# Changing a minibinder against an immunity 8 family protein

The target is an immunity 8 family protein from Paraburkholderia: MRAELKSVDSPDVDFETYWPEDEAFFSFPIALRIGPEGSNTSDIFQMTVCTPGWLSKQNAGKTAVLGENLLIVFSYNWPTIHSYLENRINRMMAEDWPALALKLSRFARWEFENYKIYVKSTPNGQPYVNGHLNIAP

The starting binder: MSERRRRIAEAAERSERRYAELGLEVRTMLPPEDDPEPSSVALWVRRDGEWYVRSVPVEELLR

Every structure here is a computed model, and every binding outcome is a prediction rather than a measurement.

## S40→P and V41→I

How does a binder with S40→P and V41→I stack up against the start?

Roughly level in predicted binding, so the start stays. Proline hydrogen-bonds to target R33 through the backbone and rests against target R33, S42 and I44, while I41 only grazes the surface. The binder shifts and picks up target N40 and I135, with no net benefit.

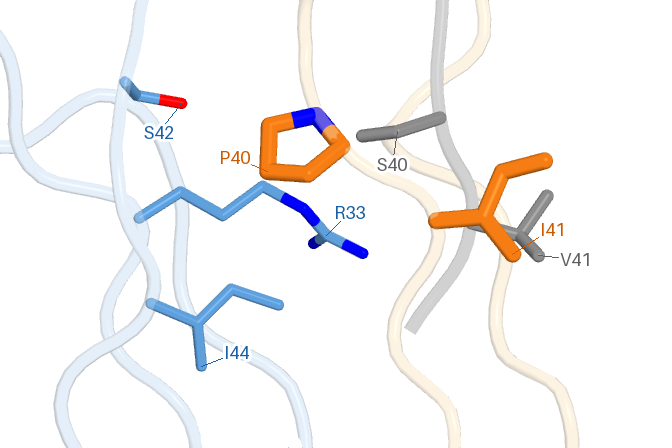
S40→P and V41→I near target R33, S42 and I44, with old side chains gray, new ones orange and target residues blue. Here and below, any dashes link polar atoms that lie close in one sampled model; only those that persist from model to model count as bonds in the text.

## R27→P and P32→I

Should R27→P with P32→I be a priority to make?

No, predicted binding falls sharply, and the model finds no reliable placement. R27 had lain against target P11 and hydrogen-bonded to its backbone, while P32 met target S7. Proline cannot donate that bond and may distort the binder's first strand.

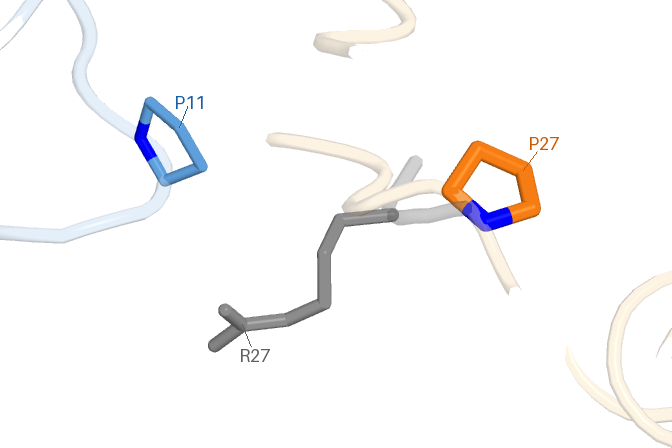
R27→P beside target P11, laid onto the earlier design's pose.

## L30→F and A42→I

What affinity change is expected from L30→F and A42→I?

A large decrease, with no convincing complex. L30 had only brushed target D9, and A42 target R33 and I44. Such light contacts explain little, though the larger side chains may lack room.

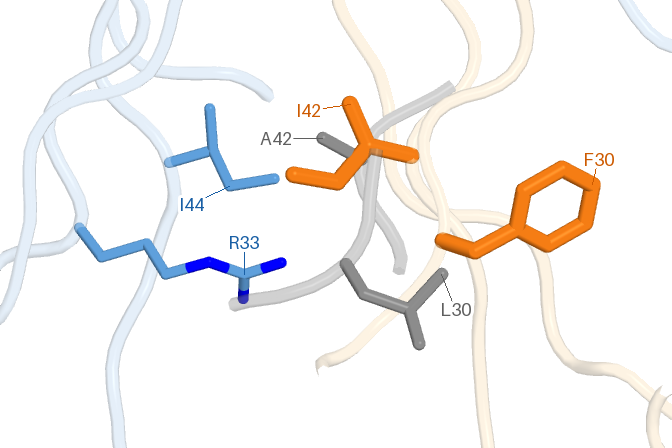
A42→I and L30→F, with target R33 and I44.

## M29→F and V58→A

Does the design with M29→F and V58→A outperform the start?

Yes, it is predicted to bind better, and both changes carry forward. On the first strand, F29 keeps methionine's contacts with target D9 and S10, reaches target P11 and adds a backbone hydrogen bond to target R33. Aromatic rings sit well against proline, a plausible reason for the gain. Helical position 58 has no steady target contact either way, but the changes are not tested separately.

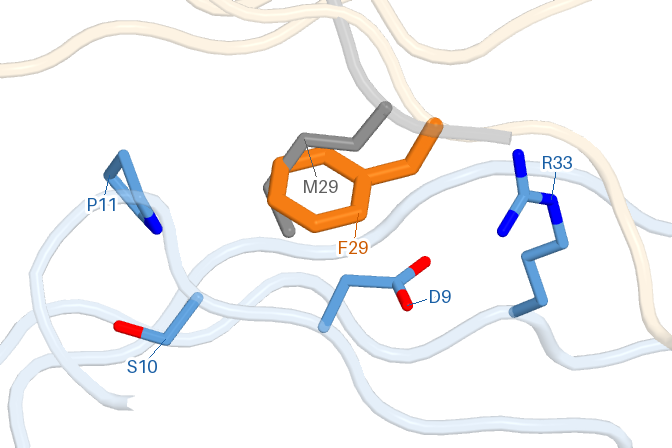
M29→F with target D9, S10, P11 and R33.

## W44→M and E60→Y

Do W44→M and E60→Y improve recognition of the target?

No, predicted recognition is far worse, and the binder's placement is uncertain. From the second strand, W44 had covered target P11, P29, I30, A31 and Q46, a largely nonpolar patch probably too broad for methionine. Helical E60 had no lasting target contact.

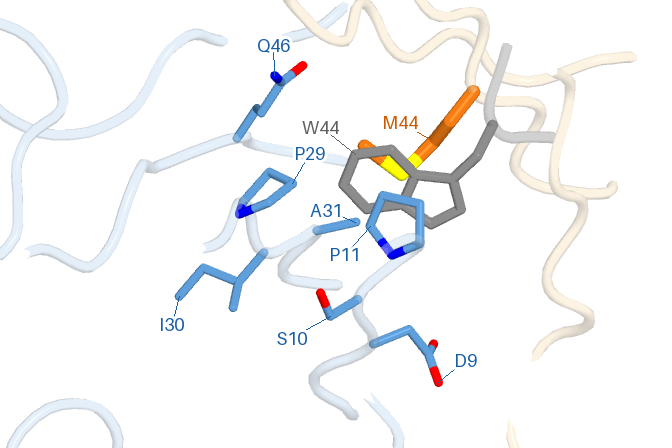
W44→M with target P11, P29, I30, A31 and Q46.

## Y52→H and S55→F

Will Y52→H and S55→F let the binder engage more strongly?

No, much less strongly in the model, which yields no trustworthy arrangement. On the third strand, S55 had touched target I44 and made side-chain and backbone hydrogen bonds to target E111. Phenylalanine lacks the hydroxyl and may crowd the site. Y52 had only skimmed target Q46 and R109.

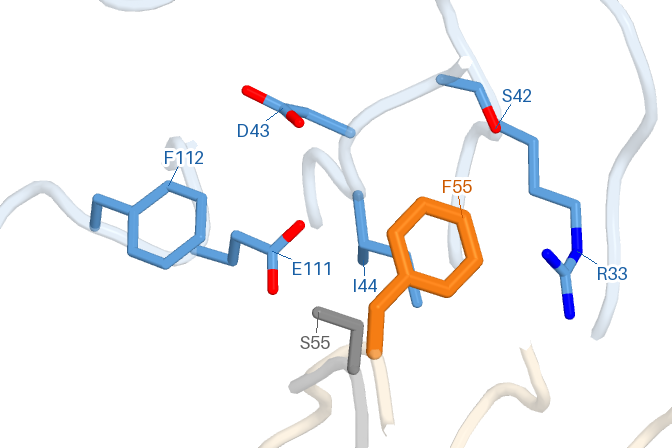
S55→F near target I44, E111 and F112.

## D34→S and S40→D

How does the design with D34→S and S40→D compare with the best design so far?

It comes out ahead in predicted binding, and both changes are kept. S40, by now without a steady partner, becomes an aspartate that forms a salt bridge with target R33. In the loop, S34 grazes target N40, D35 settles against that residue, and P32 reaches target K6. F29 loses its backbone bond to target R33. Charge pairing probably helps, though the loop may contribute too.

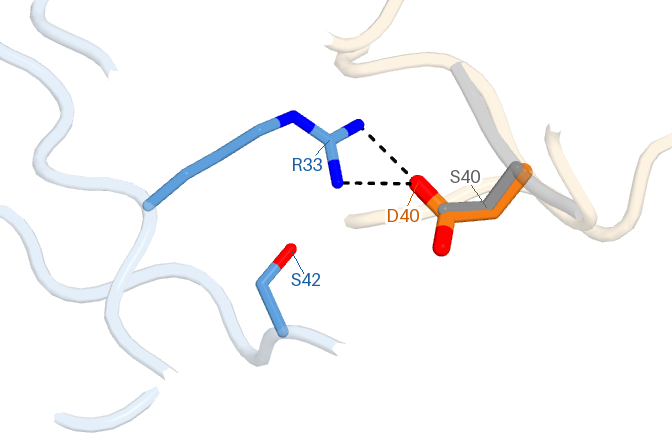
S40→D with target R33 and S42.

## P36→D and Y52→A

Is there reason to prioritize P36→D with Y52→A?

Not particularly: predicted binding is about the same, and neither is kept. Loop position 36 loses a faint touch on target N40. A52 skims target Q46 and R109 as tyrosine did, suggesting that the ring adds little.

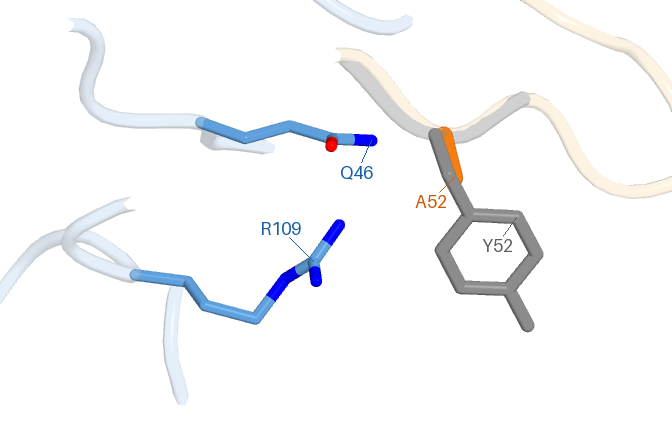
Y52→A with target Q46 and R109.

## F29→Y and R47→E

What is the expected effect of F29→Y and R47→E on affinity?

A decrease. Y29 keeps the ring's contacts and adds a hydrogen bond to the backbone of target S10. However, position 47 lets go of target P137, and W51 no longer rests against target D12. These losses may outweigh the new bond.

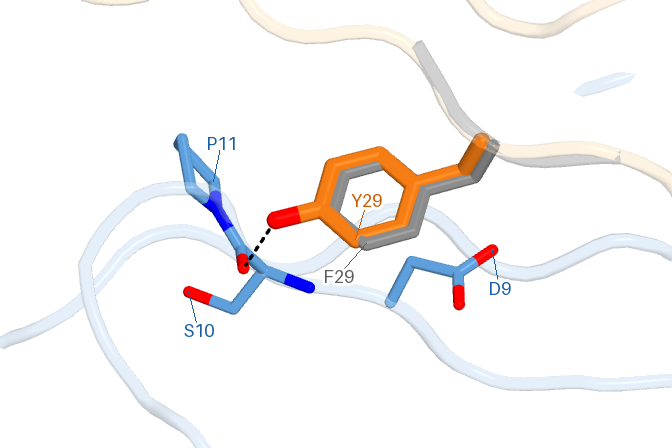
F29→Y with target D9, S10 and P11.

## R27→K and S55→M

Does R27→K with S55→M outperform the best design so far?

No, it is predicted to underperform badly. Lysine preserves arginine's contacts with target P11. M55 reaches target I44, F112 and H132, but keeps only the backbone bond to target E111. The binder shifts and its loop leaves target K6 and N40, perhaps to accommodate methionine.

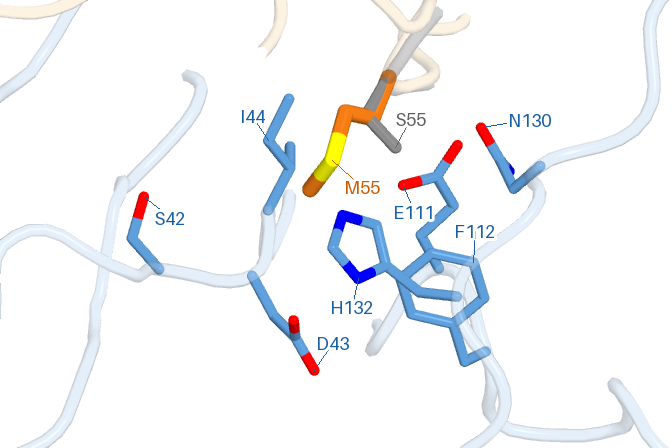
S55→M among target I44, E111, F112 and H132.

## P32→A and S34→D

Do P32→A and S34→D confer better recognition?

No, modeled recognition worsens greatly. Alanine loses proline's contacts with target K6 and S7, and binder positions 34 and 35 no longer meet target N40. This stretch of loop appears to disengage, and either change could be responsible.

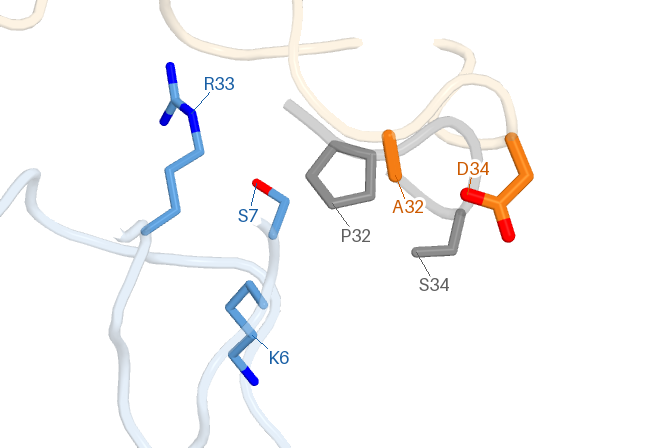
P32→A and S34→D, with target K6, S7 and R33.

## F29→M and D35→N

Will F29→M and D35→N tighten the binder's hold?

No, the predicted hold is weaker. Methionine gives up target P11, and N35 gives up target N40. Packing against target K6, D12 and R33 is also lost elsewhere. This fits a benefit from the ring at position 29 without isolating it.

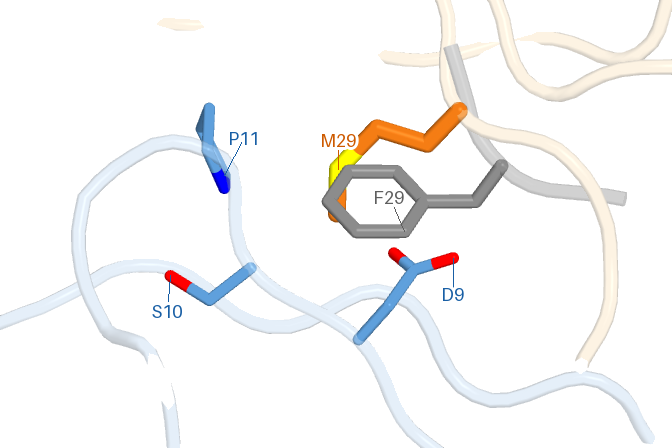
F29→M with target D9, S10 and P11.

## D35→T and A42→R

Where does D35→T with A42→R stand against the best design so far?

Far behind in predicted binding, with no dependable placement. D35 had leaned on target N40, and A42 had lain near target R33 and I44. As with isoleucine earlier, bulk at position 42 may be the problem, and target R33 could also repel arginine.

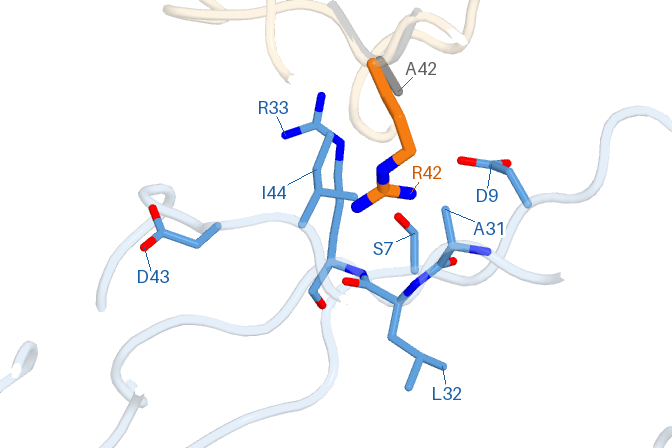
A42→R near target A31, R33 and I44, laid onto the earlier design's pose.

## R27→N and D35→Y

Should R27→N with D35→Y move up the list of binders to make?

No, expected binding drops steeply, and no clear complex emerges. Asparagine may be too short to reach the backbone of target P11, while tyrosine puts a large ring where a small acid met target N40.

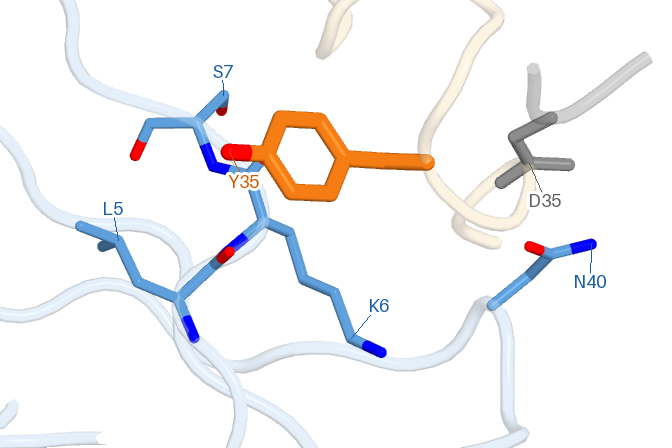
D35→Y near target K6, S7 and N40, laid onto the earlier design's pose.

## W51→H and S55→H

How is affinity expected to respond to W51→H and S55→H?

With a large decrease, and the model cannot place the binder reliably. W51 had nestled against target P11, D12 and P29, hydrogen-bonding to target D12 and, through the backbone, target Q46. Histidine may be too small there, yet too large to replace serine beside target E111.

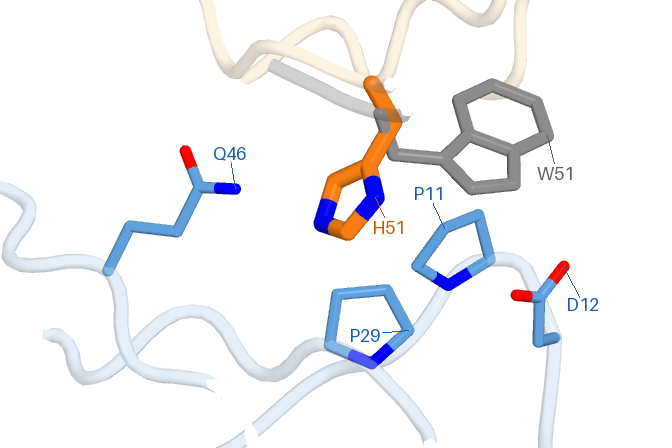
W51→H with target P11, D12, P29 and Q46, laid onto the earlier design's pose.

## P31→I and P32→K

Does P31→I with P32→K beat the best design so far?

No, its computed binding is far worse. I31 still meets target R33, and K32 target K6 and S7. D35 leaves target N40, but new contacts form with target D9, I44 and R109, so contacts hardly explain the drop. The prolines may have usefully stiffened the loop.

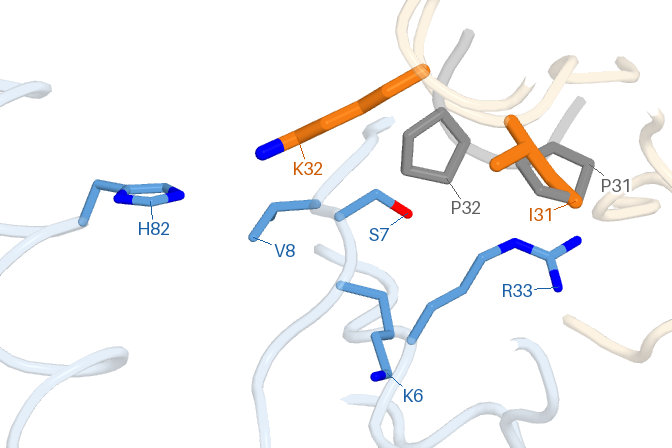
P32→K and P31→I, with target K6, S7 and R33.

## P32→L and D35→N

Is the target better recognized with P32→L and D35→N?

No, predicted recognition worsens. Leucine keeps target S7 but loses target K6, and N35 only brushes target N40, suggesting a looser fit for the loop.

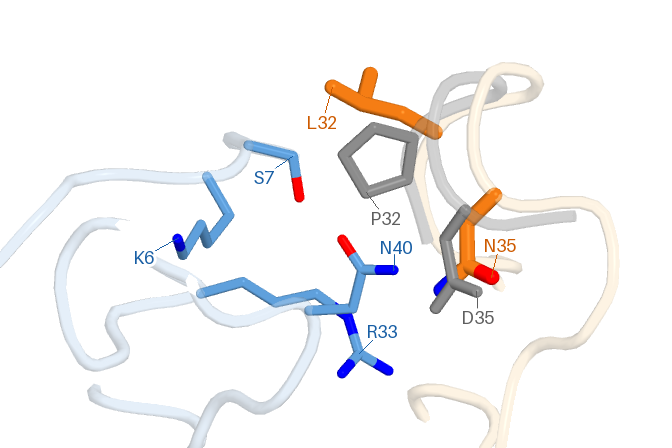
P32→L and D35→N, with target K6, S7, R33 and N40.

## What the target wants from a binder

The best design overall carries M29→F, D34→S, S40→D and V58→A. It has a confidently modeled interface and is predicted to bind far better than the start.

Its sequence: MSERRRRIAEAAERSERRYAELGLEVRTFLPPESDPEPSDVALWVRRDGEWYVRSVPAEELLR

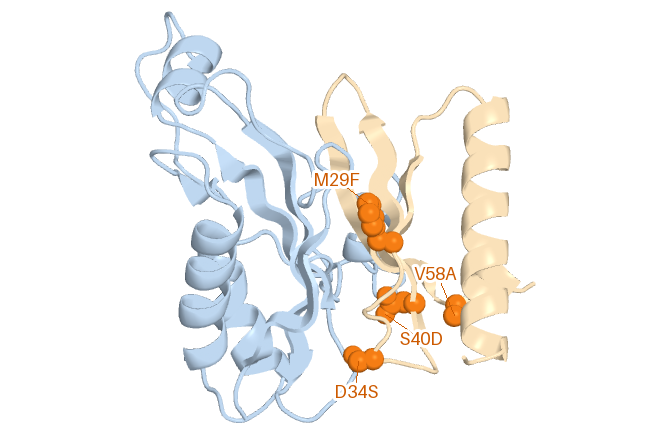
The final complex, with the target pale blue, the binder pale orange and side chains that differ from the start as orange spheres.

Because the changes come in pairs, single-position preferences are inferences. The predictions favor aromatic F29, W44 and W51 around target P11, with R27 bonding to that proline's backbone. They favor keeping nonpolar V53 against target A31 and I44, R47 against target P137, and the small hydroxyl side chain of S55 beside target E111. Acidic D40 suits target R33, while the loop does best with P31, P32 and D35 meeting target R33, K6, S7 and N40.

The predictions argue against shrinking the binder's interface tryptophans, adding bulk at positions 42 or 55, or replacing P31 and P32, even where the replacement brings new contacts.